Mutating a nanobody against acylphosphatase

The target is an acylphosphatase from Actinomycetota, possibly one domain of a larger protein: MPDVKAFRALISGRVQGVGFRQTCRHRARQLGIDGWVRNLPDGRVEIFAQGESEQLDELSSFLWSGSGFASVTGVETDSVNPDPNVGDFFIYPNPDPGGRPSD

The starting nanobody, numbered sequentially like the target: QVQLVESGGGLVQAGGSLRLSCAASGFIRNVWRMEWYRQAPGKEREGVAWIESPGHGTRYADSVKGRFTISRDNAKNTVYLQMNSLKPEDTAVYYCNVQVVEEGGDVESYWGQGTQVTVSA

Backbone model:
């Protein structure tokens, strides 16, 4: 049985409007990680990633380093169950501000 | 090609319950949002309930809060609408809508053909 793990992370800093989501997607695809990334109304970026532990560790380290115009000041990570609905890595639509459940 | 089939509609007396289902054909991934709409004769189609895949957030129209519950199964190919304490004003054709994230970040929307719900006094 493949040992697929997953995490969800909330990324703080200058991370919206600076190409950060696109950079995350590119890196995740290079690593063969399935998941998604999106902007939150509070200014953070939310990422869900699933795959093998070594590749997830690489992605997690990448989130801290930021890139280009992005400046990461915090990464809050939680282990979660893998999601069979999620394939490849996409930028998801941002949540509806009035409809988003609590983080 | 994604096709959606609603089921579970029918005739029920006021105060009764129905459970609607919406099943997607084939294998579908990256469904980020599923919604139920309804349209009564001579009226505009209105949103009833919706559920997001990330975070599993739910929202309801004020007219159905506390009576209707939207849910999805683990396979995420099927969405349900549990309708309790039905009123004659809930009579309508109910439609499901599924929104899928595609390559390039676009969202595509798919609609079912609808299922009739009729609530008699």
């Amino acid at each position: 049985m493949p040992d697929v793990k997953a995490f969800r992370a909330l990324i703080s800093g200058r991370v919206q409007g600076v190409g950060f989501r696109q950079t995350c997607r590119h890196r995740a695809r290079q690593l063969g990680i399935d998941g998604w990334v999106r902007n939150l109304p509070d200014g953070r970026v939310e990422i869900f990633a699933q795959g093998e532990s070594e590749q997830l560790d690489e992605l997690s380290s990448f989130l801290w380093s930021g890139s280009g115009f992005a400046s990461v000041t915090g990464v809050e990570t939680d282990s979660v169950n893998p999601d069979p609905n999620v394939g490849d890595f996409f930028i998801y639509p941002n949540p509806d501000p009035g409809g988003r459940p609590s983080d | 090609q994604v096709q959606l089939v609603e089921s579970g509609g029918g005739l029920v007396q006021a105060g009764g319950s129905l459970r609607l289902s919406c099943a997607a054909s084939g294998f579908i991934r990256n469904v980020w949002r599923m919604e139920w709409y309804r349209q009564a004769p001579g009226k505009e189609r209105e949103g009833v309930a919706w559920i997001e895949s990330p975070g599993h957030g739910t929202r309801y129209a004020d007219s159905v809060k506390g009576r209707f519950t939207i849910s999805r199964d683990n396979a995420k190919n099927t969405v349900y609408l549990q309708m309790n304490s039905l009123k004659p004003e809930d009579t309508a054709v109910y439609y499901c809508n599924v929104q899928v994230v595609e390559e390039g970040g676009d969202v595509e929307s798919y609609w079912g053909q609808g299922t009739q719900v009729t609530v008699s006094a």

All structures and effects on binding are computed estimates, untested by experiment.

Would N30I, V101W and E102Y together make the binder better? Probably not; it looks far worse, with no reliable pose predicted. Binder N30 had hydrogen-bonded to target N85, G87 and Y92, while V101 lay against target F90 and Y92 and E102 only grazed F90. Lost polar bonds or added bulk could be responsible, but the mutations cannot be judged separately. The starting sequence remains the working design.

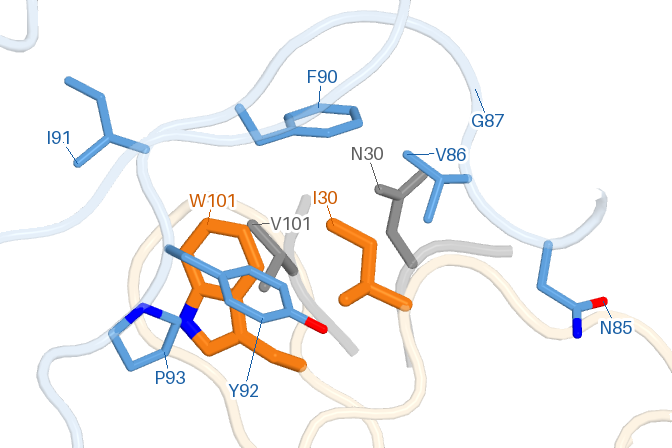
N30I and V101W near target N85, G87, F90 and Y92, with old side chains gray, new ones orange and target residues blue. Dashes in these pictures mark polar contacts in a single prediction; the text goes by what most predictions agree on, which may be fewer bonds.

True or false: E52D, P54V and E102T would cost the binder some of its binding. False; predicted binding is retained. In CDR2, the shorter D52 keeps the salt bridge to target R38, and V54 covers target W36 and Y92 as proline did, though it no longer touches R38. Binder position 102 stays peripheral. With no clear gain, none is kept.

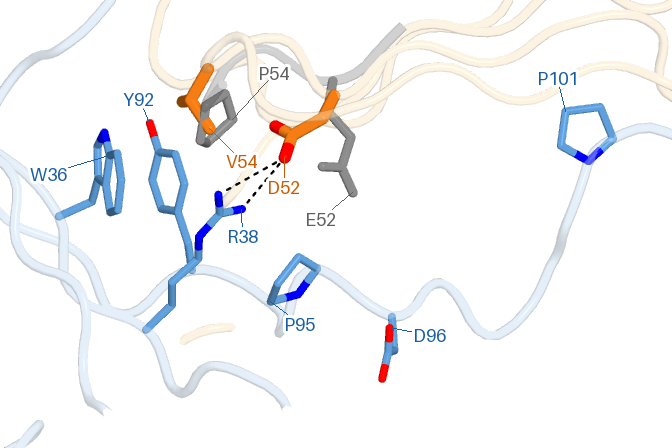
P54V and E52D with target W36, R38 and Y92.

Can you tell whether I28T, W50Y and E52D improve or worsen binding? They are predicted to worsen it greatly, leaving no dependable pose. Binder I28 had no stable target contact, whereas W50 rested on target D96 and G99. Since E52D was just tolerated, suspicion falls on the smaller ring at 50 or an indirect effect at 28.

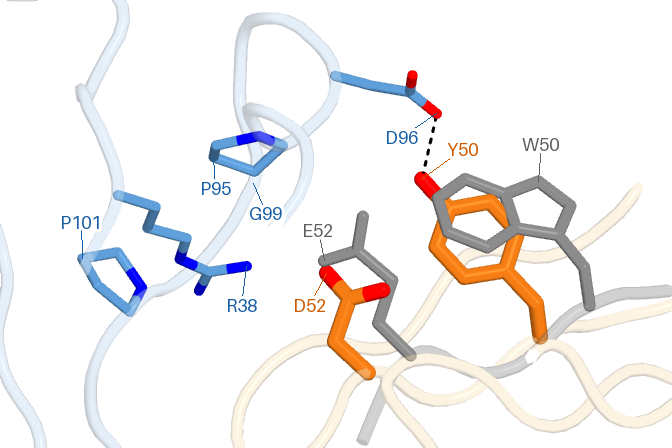
W50Y and E52D with target R38, D96 and G99.

Good or bad for binding: E103I? Bad, in the prediction. This CDR3 glutamate formed a salt bridge with target R29 and leaned on F90, although it sat near the like charge of target D88. Isoleucine merely brushes F90. Removing the repulsion apparently does not repay the lost attraction and packing, so E103 stays.

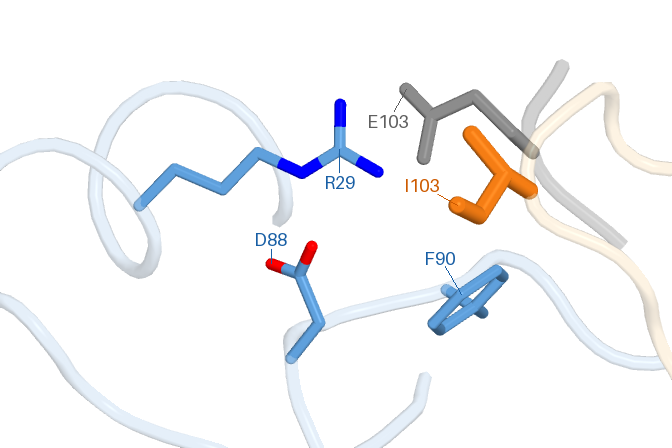
E103I with target R29, D88 and F90.

Would E52D alone make the binder better? Probably not; it looks unchanged. Aspartate is one carbon shorter than glutamate but carries the same charge, and either pairs with target R38. The working design keeps E52.

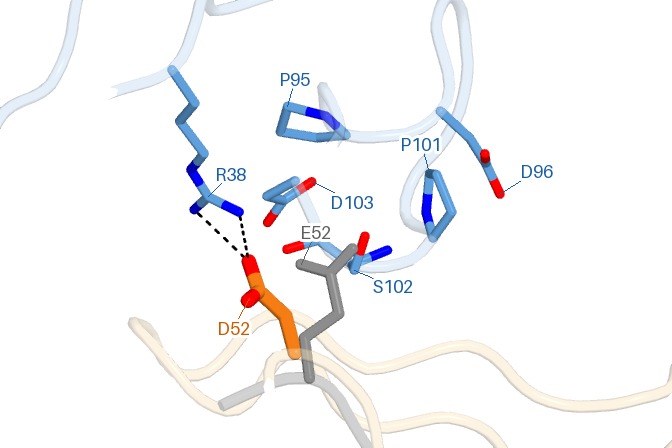
E52D with target R38, P95 and D96.

True or false: P54V, E102T and G105D would weaken binding. False; the binder gains predicted binding. G105 in CDR3 had scarcely reached target I91. D105 packs against it, hydrogen-bonds to its backbone and forms a salt bridge with target R25, while binder E103 loses its bridge to target R29. The other two mutations repeat their contacts from an earlier neutral trial, making D105 the likeliest contributor, though it is not tested alone. All three enter the working design.

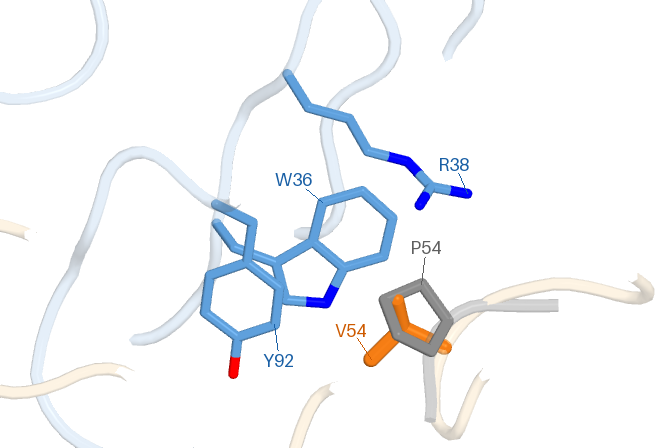
P54V with target W36, R38 and Y92.

Does the reversal V54P improve or worsen binding? Neither; it looks neutral in the model. Proline again touches target R38 as well as W36 and Y92. Binder W50 also meets target R100, and binder E52 bonds to the backbone of target D96, without evident benefit. Either compact nonpolar residue seems to suit this aromatic patch, and the previous gain apparently does not depend on valine. V54 stays.

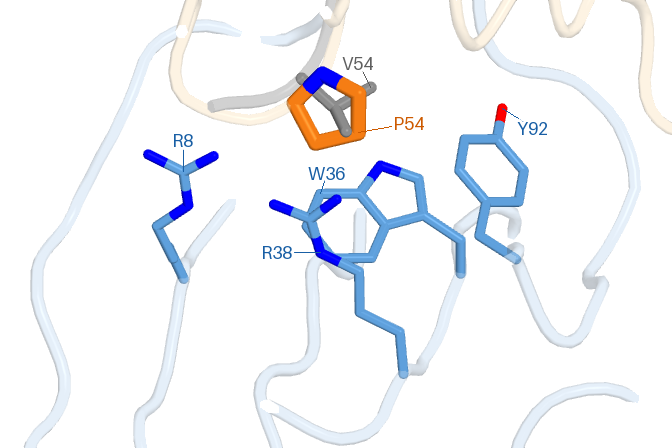
V54P with target R8, W36, R38 and Y92.

Good or bad for binding: N30R, V54T and T102I? Very bad, by prediction. Binder R30 keeps the backbone pairing with target N85 but loses asparagine's hydrogen bonds to G87 and Y92. Binder T54 adds a hydrogen bond to target R38, E103 regains target R29, and I102 remains marginal. The losses at 30 are a plausible cause, though not isolated here.

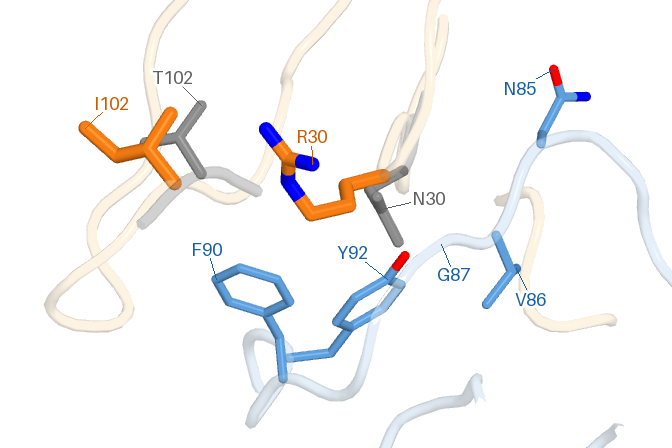
N30R and T102I with target N85, G87, F90 and Y92.

Would V54I, D105E and V107R make the binder better? Probably not; it looks worse. Binder I54 adds contacts with target R8 and R38, R107 lies on target P93 as valine did, and E103 recovers its bridge to target R29. Binder E105 still pairs with target R25 but loses the hydrogen bond to the I91 backbone. Aspartate's shorter reach may serve both partners better, although the other mutations could share the blame.

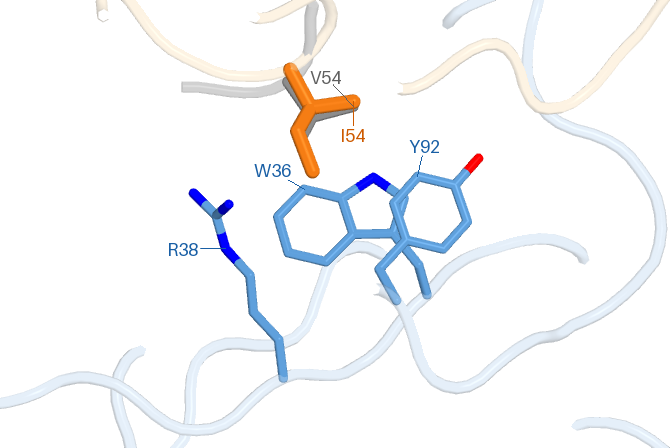
V54I with target W36, R38 and Y92.

True or false: N30S would cost the binder some of its binding. True; much of the predicted binding is lost. Serine preserves this CDR1 position's bonds to target N85 and G87 and its packing on F90, but not the hydrogen bond to Y92. Arginine lost that bond too, suggesting that asparagine has the length and polar groups to link G87 and Y92 at once.

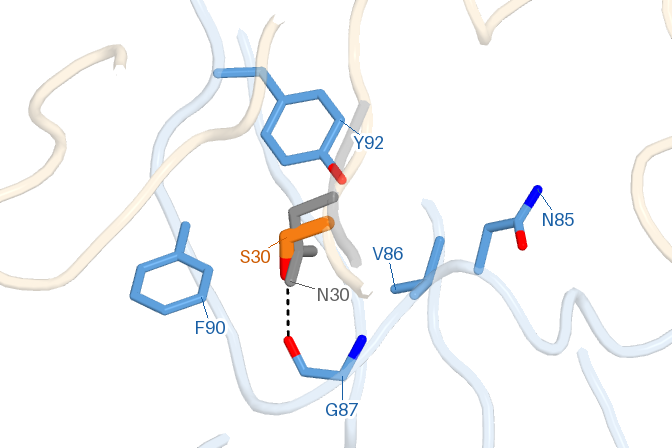
N30S with target N85, G87, F90 and Y92.

Can you tell whether V101L improves or worsens binding? It is predicted to worsen it sharply, and no convincing pose emerges. The CDR3 valine sat against the rings of target F90 and Y92. Leucine is also hydrophobic, but it is longer and branches farther from the backbone, so shape probably matters here as well as greasiness.

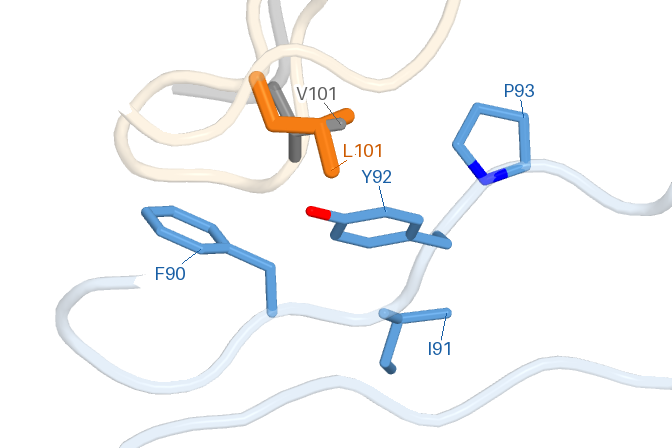
V101L with target F90, I91, Y92 and P93.

Good or bad for binding: R29L, W50S and V54K? Predicted to be very bad, with a shifted pose. Binder R29 had hydrogen-bonded to the backbone of target P84 and V86, and W50 had touched target D96; neither replacement holds a lasting contact. Binder K54 leaves target W36 and Y92 and only skims V86. With several footholds gone together, no single cause stands out.

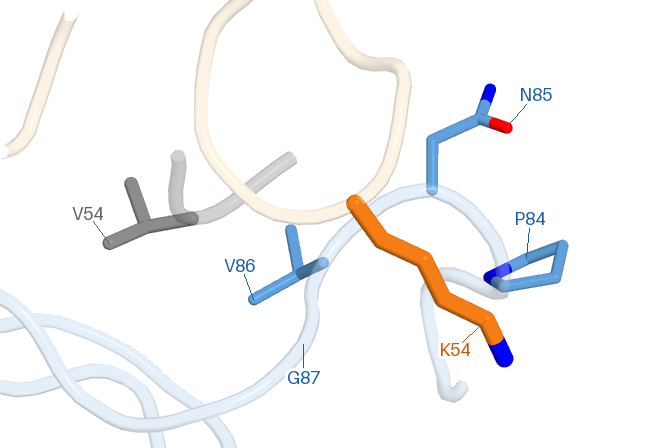
V54K with target P84, N85, V86 and G87, the old binder overlaid on the new pose.

Would E52D, V54I and V101P make the binder better? Probably not; it looks far worse, and the pose moves. Binder D52 keeps target R38, I54 trades Y92 for R38, and P101 still touches F90 and Y92. Binder D105 loses its bonds to target R25 and I91, while E103 engages target R25 and R29. Proline's rigid backbone may reshape CDR3, but this trial cannot single it out.

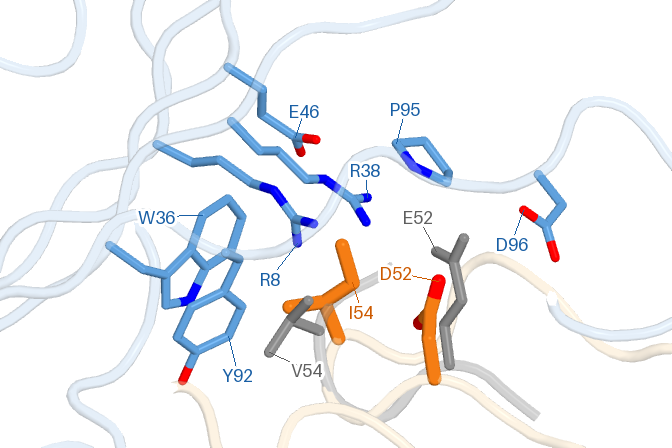
V54I and E52D with target W36, R38 and Y92.

True or false: R29A would weaken binding. True; predicted binding falls. The binder's arginine lay along target N85 and G87 and donated hydrogen bonds to the P84 and V86 backbone. Alanine just grazes N85, and a new bond from binder R59 to the target G98 backbone does not compensate. This loop seems to reward a long hydrogen-bond donor.

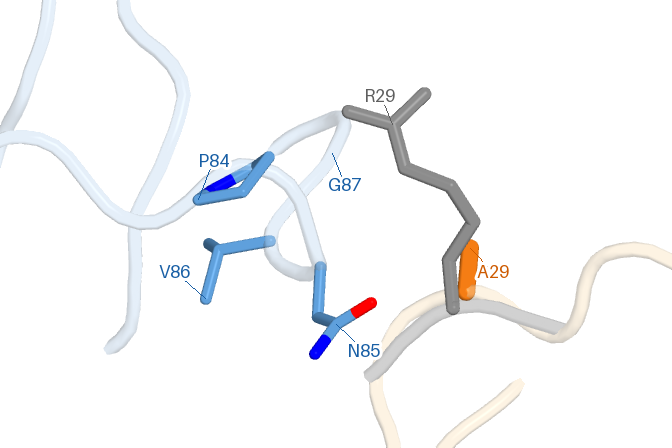
R29A with target P84, N85, V86 and G87.

Does N30I alone improve or worsen binding? It greatly worsens predicted binding, and the model finds no trustworthy pose. Isoleucine's side chain cannot make hydrogen bonds like those asparagine offers target G87 and Y92. This mutation could by itself account for the first trial's result.

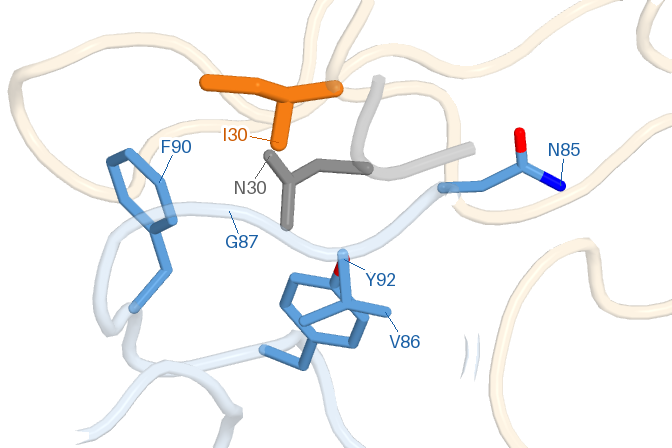
N30I with target N85, G87, F90 and Y92.

Good or bad for binding: E52D in the present working design? Good, according to the prediction. The salt bridge to target R38 is there before and after, so the contacts do not explain the gain. The same mutation was neutral before V54, T102 and D105 arrived, suggesting that its effect depends on the surrounding sequence. D52 joins the working design.

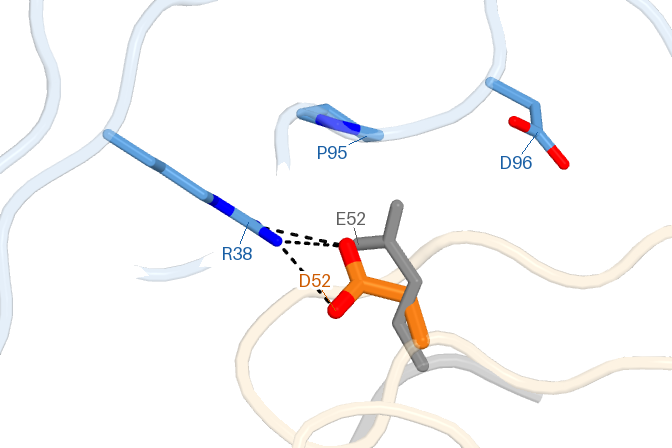
E52D with target R38, P95 and D96.

Would R29L, T102S and D105Y make the binder better? Probably not; it looks far worse, with no credible pose. Leucine cannot replace binder R29's hydrogen bond to the target V86 backbone, and tyrosine lacks the charge that paired D105 with target R25. Either loss seems a likelier cause than trimming binder T102, which hardly touched target F90.

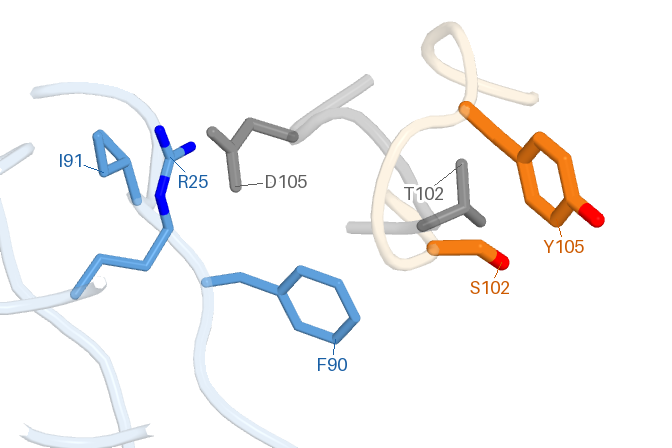
D105Y and T102S with target R25, F90 and I91, the variant overlaid on the earlier pose.

True or false: V101R would cost the binder some of its binding. True; the predicted loss is large. Arginine keeps target F90 and Y92, reaches P93 and hydrogen-bonds to the I91 backbone. However, binder D105 loses its hold on I91 and V107 leaves P93, despite new contacts from binder R59 and N74 elsewhere. The long side chain appears to displace its own neighbors, again suggesting that this site suits compact valine.

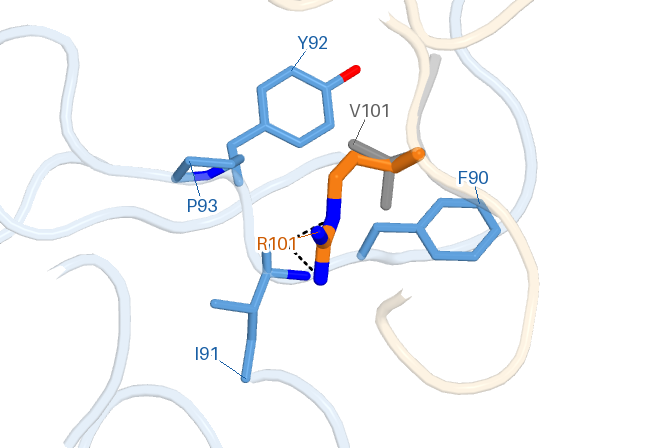
V101R with target F90, I91, Y92 and P93.

The best design overall carries E52D, P54V, E102T and G105D. It is predicted to bind far better than the start, with moderate confidence in its modeled interface: QVQLVESGGGLVQAGGSLRLSCAASGFIRNVWRMEWYRQAPGKEREGVAWIDSVGHGTRYADSVKGRFTISRDNAKNTVYLQMNSLKPEDTAVYYCNVQVVTEGDDVESYWGQGTQVTVSA

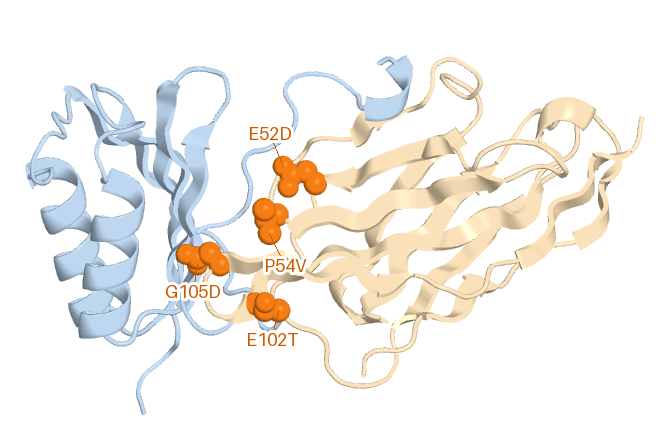
The final complex, with the target pale blue, the binder pale orange and side chains that differ from the start as orange spheres.

The predictions favor a binder that covers target F90 and Y92 and makes polar contacts around them. Binder position 30 wants asparagine, bonding to target N85, G87 and Y92, with arginine at 29 holding the adjoining target backbone. Position 101 wants valine against the two rings, and 54 a compact nonpolar residue, valine or proline, on target W36 and Y92. Aspartates at 52 and 105 meet target R38 and R25, with D105 also gripping I91. Binder W32 and V107 cover target P93, though neither is tested alone.

The predictions argue against replacing binder N30, enlarging V101, trimming R29 or making E103 hydrophobic, and changes to W50 appear only in much poorer combinations. Above all, they disfavor new contacts that come at the expense of those that neighboring residues already make.